Nanobody substitutions against a DUF3124 domain

The starting design was a nanobody modelled with all three CDR loops against a DUF3124 domain-containing protein from Oscillatoriales.

Target: MKQIFQCIFLTIAITLLWSCTSTQIIQQPLSQSSQDNNTAIAVNSPSAQETEIILTENLEIATGQTIYVPIYSHVYYANQQRIYNLSATLSIRNTDLTNSIIITAVKYYDTDGKLVKQYVQNPLKLGPLVSRDFYLEQKDTTGGSGANFLVEWVAEKQVNEPIVEAVMVGVSGSQAVAFSSSGKVIQNKIK

Starting nanobody: QVQLAESGGGLVQPGGSLRLSCSASGGSFILYNLGWYRQAPGKQRELVASIGLGFYGDTNYADSVKGRFTISRDNVEKRVYLEMNNLKPEDTAVYYCNARLNKKNYWGQGTQVTVSS

Co-folded model of the target and the binder:
């Protein structure tokens, strides 16, 4: 009787975990094996195609979007008297199987809507299924809990919409928190 | 490759205003960093204002024009503008439209602005 009840309880718990996969806070114990709390600068090496665009005179832009991504430079936890400062990794993912997209802006705004940093000075081409990451260090507290990345992309053809999201990670002592934030399209540009 | 054509120059009295326009043809306009430069006789060409690529490019201004000049871009009409207010005799120059992608620069033929009483 008790074993059957525990099995049912475990099954329900597993099912609930699987149904909450889109925007979860993942808290992981940091038992002492912290590899690098100020995190690796090991940016995933981009393909050569994303470092330079060779323009033709006949290149025509057909579509594009402006995407807002909520960013948290800190969160409250436990009884709301504790604060984790967070790193953030913005990921821009070309989901199109055949066509490239071109990133034209990656801008970090603070809670007051002030531009803190612009990451893109020249257009970045992402080939099919290519991703690019942009990183905010945990010690960077300039954004606040109401910060954002503003991402702009364009394409020469209609494409599958890219996935634009961020992962925040905080580590303090033996505690860690991680969660994702999904981008929201706030403008569609056609032409 | 992109081709640029300026318009809107002319003679104006000190304290007056002008609006320069630059039309672009060819190329993918939204991918260019855009700017206005000027060159007075006997001087080197200098940056006046710049606006970044994309839908909402960041603007930068030379100190001598900050607060008086405004750069903007229209990605639909493929134009870049320079609104010049409170003009001074020292603003007299040939004004050039610039488009830049990576290390390549493209220039218009220039439009004369003369500020004189």
């Amino acid at each position: 009787m008790k074993q059957i009840f525990q099995c049912i309880f475990l099954t329900i718990a597993i099912t609930l975990l699987w149904s909450c996969t889109s925007t979860q806070i993942i808290q992981q114990p940091l038992s002492q094996s912290s590899q690098d709390n100020n995190t690796a600068i090991a940016v995933n090496s981009p393909s050569a195609q994303e470092t330079e665009i060779i323009l033709t005179e006949n290149l025509e832009i057909a579509t594009g979007q402006t995407i807002y991504v909520p960013i948290y430079s800190h969160v409250y936890y436990a009884n709301q008297q504790r604060i984790y400062n967070l790193s953030a990794t913005l990921s821009i993912r070309n989901t199109d199987l055949t066509n490239s997209i071109i990133i034209t802006a990656v801008k970090y705004y603070d809670t007051d809507g002030k531009l803190v940093k612009q990451y893109v000075q020249n257009p970045l081409k992402l080939g099919p299924l290519v991703s690019r990451d942009f990183y905010l260090e945990q010690k960077d507290t300039t954004g606040g809990s109401g910060a954002n990345f503003l991402v702009e992309w364009v394409a020469e053809k209609q494409v599958n919409e890219p996935i634009v999201e961020a992962v925040m990670v905080g580590v303090s002592g033996s505690q860690a928190v991680a969660f994702s934030s999904s981008g929201k399209v706030i403008q569609n540009k056609i032409k | 490759q992109v081709q640029l054509a300026e318009s809107g120059g002319g003679l104006v009295q000190p304290g007056g205003s002008l609006r320069l326009s630059c039309s672009a043809s060819g190329g993918s306009f939204i991918l260019y960093n855009l700017g206005w430069y000027r060159q007075a006789p006997g001087k080197q060409r200098e940056l006046v204002a710049s606006i970044g690529l994309g839908f909402y490019g960041d603007t930068n201004y030379a100190d001598s024009v900050k607060g008086r000049f405004t750069i903007s871009r229209d990605n639909v009409e493929k134009r870049v503008y320079l609104e010049m207010n409170n003009l001074k005799p020292e603003d007299t120059a040939v004004y050039y439209c610039n488009a830049r992608l990576n290390k390549k620069n493209y220039w218009g033929q220039g439009t004369q602005v003369t500020v004189s009483s």

Its L31, L53 and L101 gathered around target P123, its F55 lay against target E152, V154 and K189, and its D58 formed a salt bridge with target K107. Numbering is sequential along each chain, and substitutions always refer to the nanobody. All structures and effects described here are model predictions, untested by experiment.

The first round tried G57L in CDR2, where the glycine grazed target K107. It scored far below the starting design, and no reliable pose emerged. The loop may need glycine's small size or backbone freedom here.

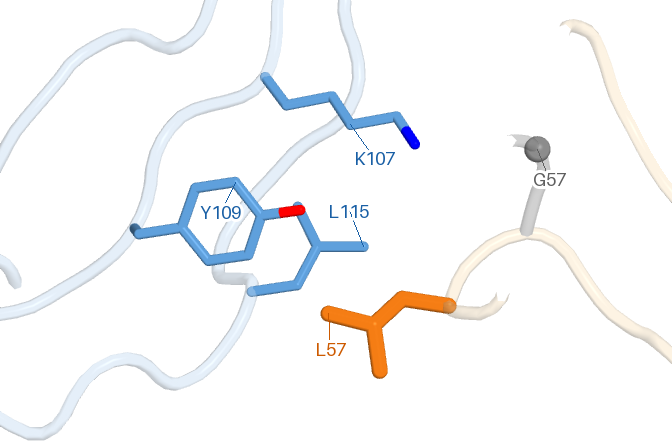
G57L overlaid on the earlier pose near target K107, Y109 and L115, with the old side chain gray, the new one orange and target residues blue. The close-ups each come from a single predicted structure, whose polar contacts are dashed; some don't hold up in repeat predictions, and the text doesn't count them.

Next came Y56F. The tyrosine hydrogen-bonded to target Q187 and, through its backbone, to K107 and E152. The substitution was predicted to be tolerated but was not kept. Phenylalanine retained the K107 bond and settled against target T66 and L150, perhaps offsetting the lost polar contacts.

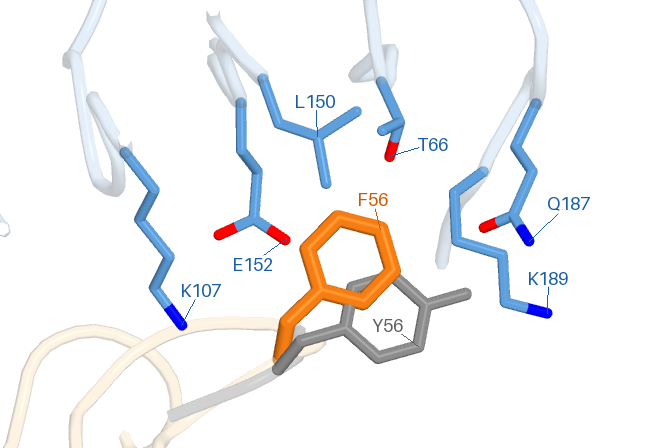
Y56F with target T66, K107, L150, E152 and Q187.

Round three combined G26T and S28A in CDR1. G26 had no persistent partner, while S28 rested on target L59 and hydrogen-bonded to its backbone. The pair was predicted to boost binding and became the best design so far. A28 now bonded backbone to backbone with target L59, as did G27 with target I61, and I30 packed against target I61 and V154. T26 made no steady contact, so the pair probably worked by reseating the loop.

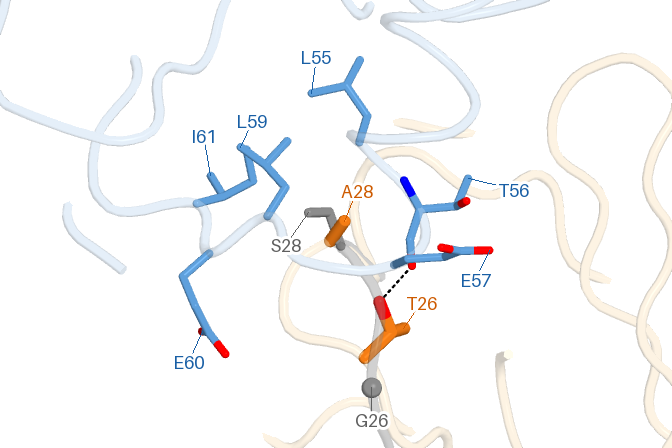
G26T and S28A with target E57, L59, E60 and I61.

L53I altered a CDR2 leucine lying against target T104, N122 and P123. It scored level with the best design so far and was set aside. Isoleucine touched the same residues, suggesting that either branching pattern fits.

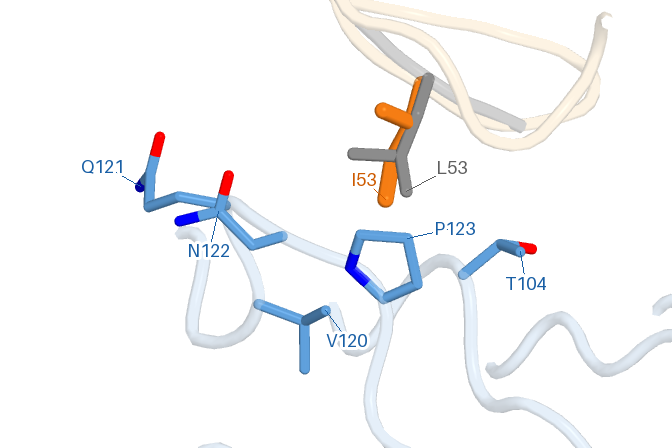
L53I with target T104, N122 and P123.

Round five paired G27A with Y32W. G27 held the backbone bond to target I61, and Y32 had no regular partner. Together they were expected to hurt and were dropped. Both new residues only brushed the target, and the G27 bond and I30's packing on target I61 disappeared. That loss may have outweighed a new salt bridge from nanobody K104 to target E57.

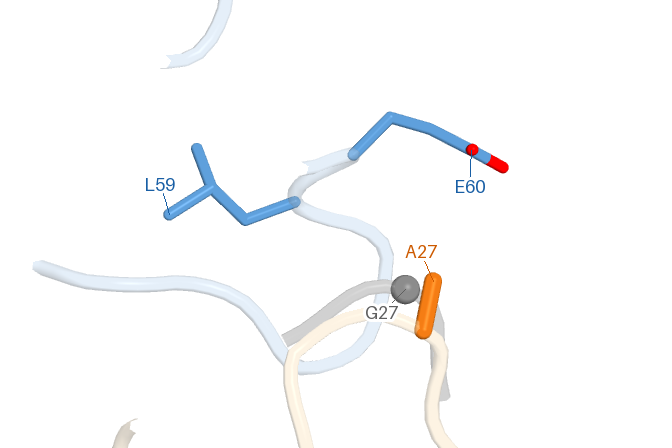
G27A with target L59 and E60.

L31W and Y106S followed, replacing a leucine seated on target I102 and P123 and a CDR3 tyrosine without lasting contacts. This variant was predicted to be severely damaging and had no dependable pose. Tryptophan may have crowded the leucine's site, though Y106S could also be responsible.

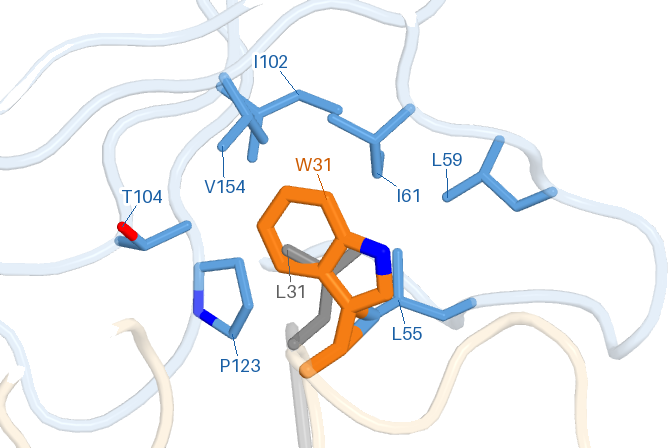
L31W with target I61, I102, T104 and P123.

In CDR3, L101T replaced a leucine touching target T56 and P123. It was predicted to make little difference, and leucine stayed. Threonine lost T56 but still reached P123, perhaps the more important partner.

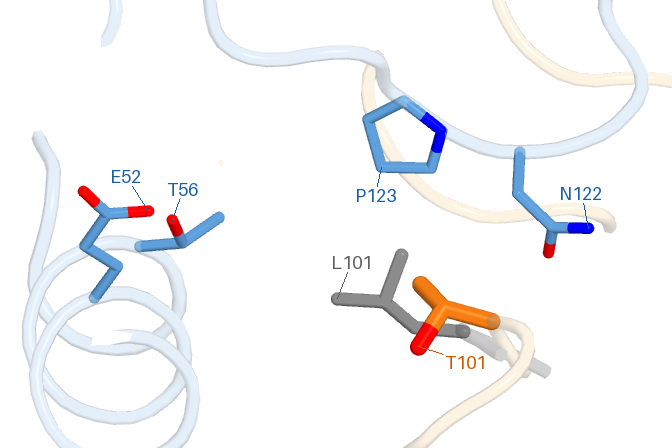
L101T with target T56 and P123.

Round eight tried T26N, at a threonine with no stable target contact. It scored below the best design so far. Asparagine skimmed target E57, and although nanobody Q1 and D58 gained hydrogen bonds, the G27 and I30 contacts from round three vanished. Threonine's branched side chain may therefore help shape CDR1.

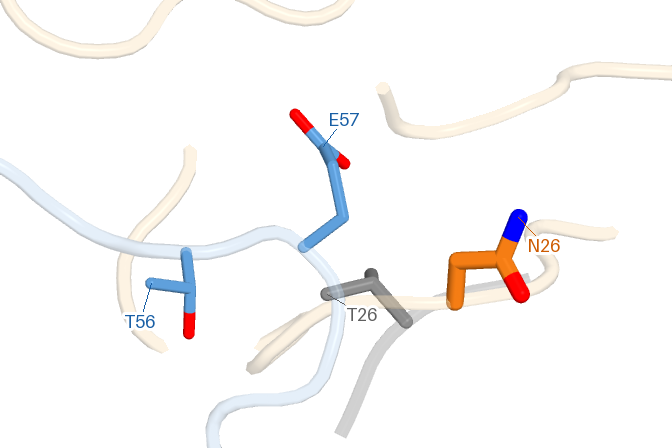
T26N with target T56 and E57.

G54R and N102F came together, changing a CDR2 glycine that lightly touched target T104 and E152 and a CDR3 asparagine resting on target E52. The combination was predicted to diminish binding sharply, and no trustworthy pose was found. Arginine might not fit where glycine sat, but this round alone could not separate the substitutions.

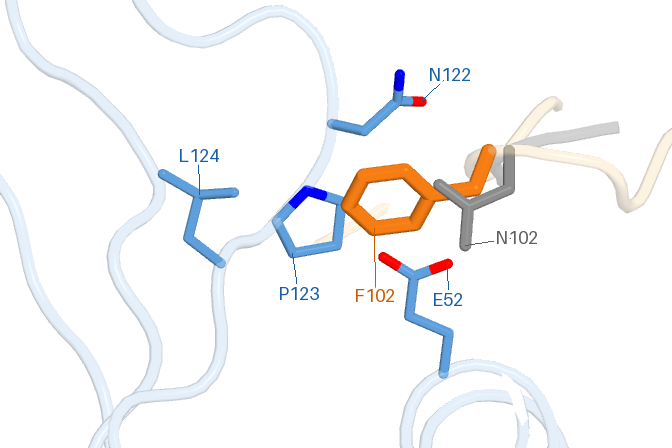
N102F overlaid on the earlier pose, with target E52, N122 and P123.

Round ten joined G27I and Y56V, at the residues bonded to target I61 and to target K107, E152 and Q187, respectively. The pair was predicted to be tolerated, without being adopted. Valine kept only glancing contacts, while isoleucine traded the I61 bond for packing on target N58, L59 and E60. That packing may have compensated, so glycine was apparently not essential at 27.

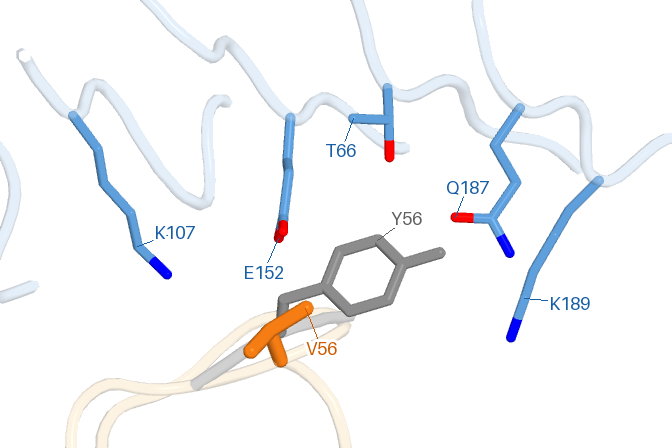
Y56V with target K107, E152 and Q187.

L101Y put an aromatic ring in place of the leucine on target T56 and P123. It was expected to hurt, and leucine again remained. Tyrosine packed on target I53, L55 and P123 and hydrogen-bonded to the I53 backbone. These added contacts do not explain the decline.

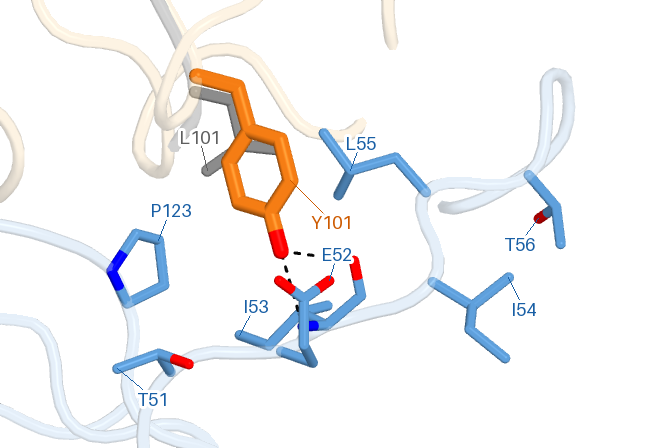
L101Y with target I53, L55 and P123.

Y32K then changed the CDR1 tyrosine that had no consistent partner. The variant scored far below the best design so far and could not be placed with confidence. Direct contacts offer no explanation, but the ring may support the nanobody's own loops.

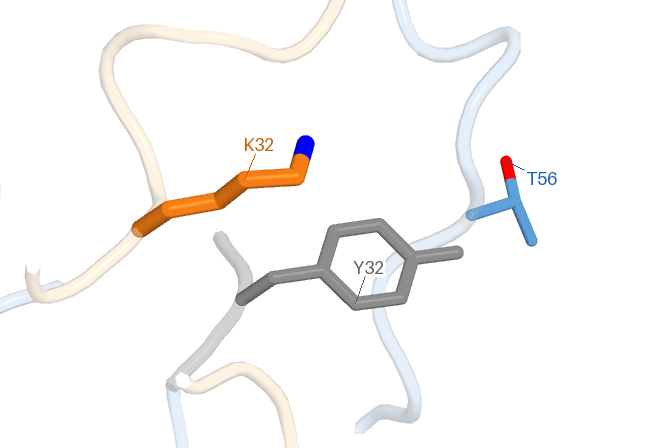
Y32K with target T56.

L31A shortened the leucine on target I102 and P123. This was predicted to be highly damaging. Alanine reached only P123, while nanobody G27 and I30 lost target I61 and nanobody L53 lost target N122. The leucine probably anchors the surrounding interface.

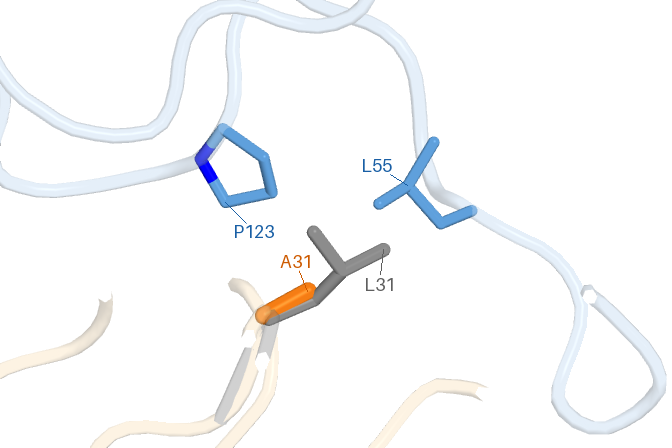
L31A, with the old binder overlaid on the new pose, near target L55 and P123.

Round fourteen tested N102F alone, replacing the asparagine on target E52. It was predicted to be advantageous and was carried forward. Phenylalanine spread across target E50, I53, N122 and P123 and made a backbone hydrogen bond to N122, plausibly burying more nonpolar surface. This pointed to G54R as the problem in round nine.

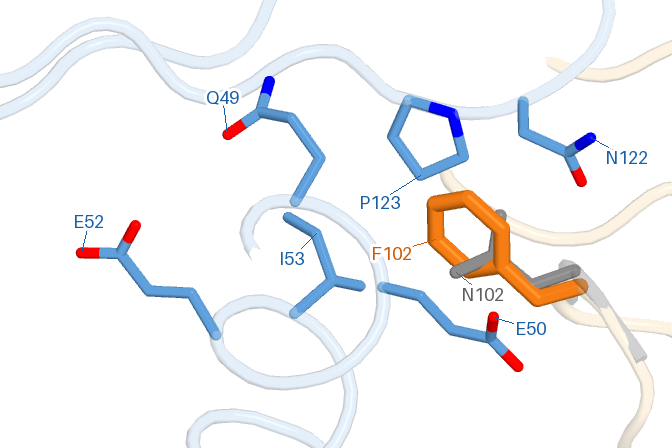
N102F with target E50, E52, I53, N122 and P123.

L31I and F102T next altered that phenylalanine and the leucine on target I102 and P123. The pair was predicted to diminish binding and was discarded. Isoleucine lost target I102, and threonine only grazed target N122 and P123. Either loss of packing could account for the result.

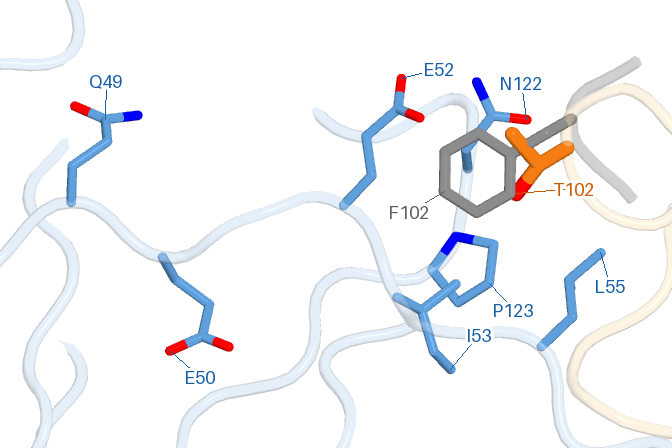
F102T with target E50, I53, N122 and P123.

Round sixteen combined Y32F and Y56D. By now Y32 hydrogen-bonded to target E57, while Y56 still engaged target K107, E152 and Q187. The pair was expected to help and was kept. F32 packed against E57, and D56 gave up Q187 but retained both backbone bonds. Nanobody T26 and A28 also gained contacts with target E57, and L31 with target I61, though F102 lost target E50. A closer CDR1 fit or aspartate's charge near target K107 may have contributed, but neither substitution was tested alone.

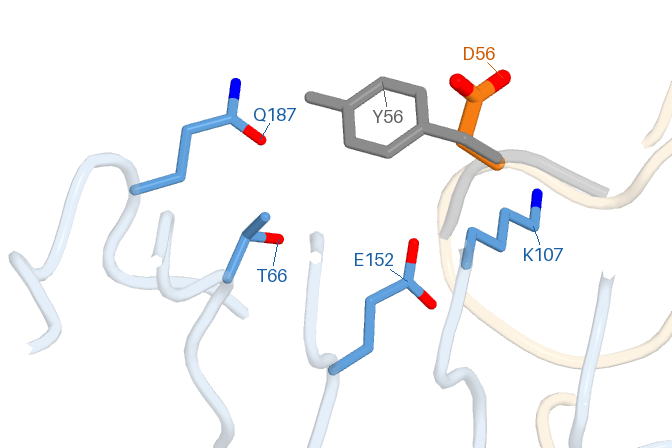
Y56D with target K107, E152 and Q187.

The best design overall carried G26T, S28A, Y32F, Y56D and N102F. It scored far above the start, with a confidently predicted interface.

Final nanobody: QVQLAESGGGLVQPGGSLRLSCSASTGAFILFNLGWYRQAPGKQRELVASIGLGFDGDTNYADSVKGRFTISRDNVEKRVYLEMNNLKPEDTAVYYCNARLFKKNYWGQGTQVTVSS

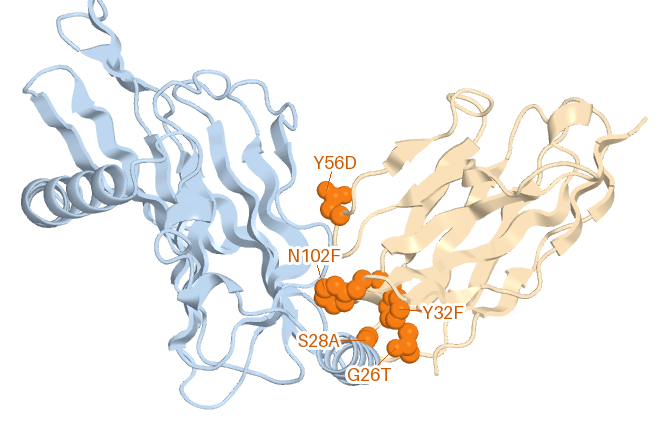
The final complex, with the target pale blue, the nanobody pale orange and side chains that differ from the start as orange spheres.

For this target, the predictions favor nonpolar packing around its P123: leucine at nanobody position 31, leucine or isoleucine at 53, leucine or threonine at 101, and phenylalanine at 102. They also favor a CDR1 with T26, A28 and an aromatic residue at 32, laying its backbone along target L59 and I61. In CDR2, position 56 accepted varied side chains, while F55 and the D58 salt bridge to target K107 persisted but were never varied. The changes to avoid are bulky replacements for the nanobody's G57 and probably G54, shrinking L31, asparagine at 26, lysine at 32 and tyrosine at 101.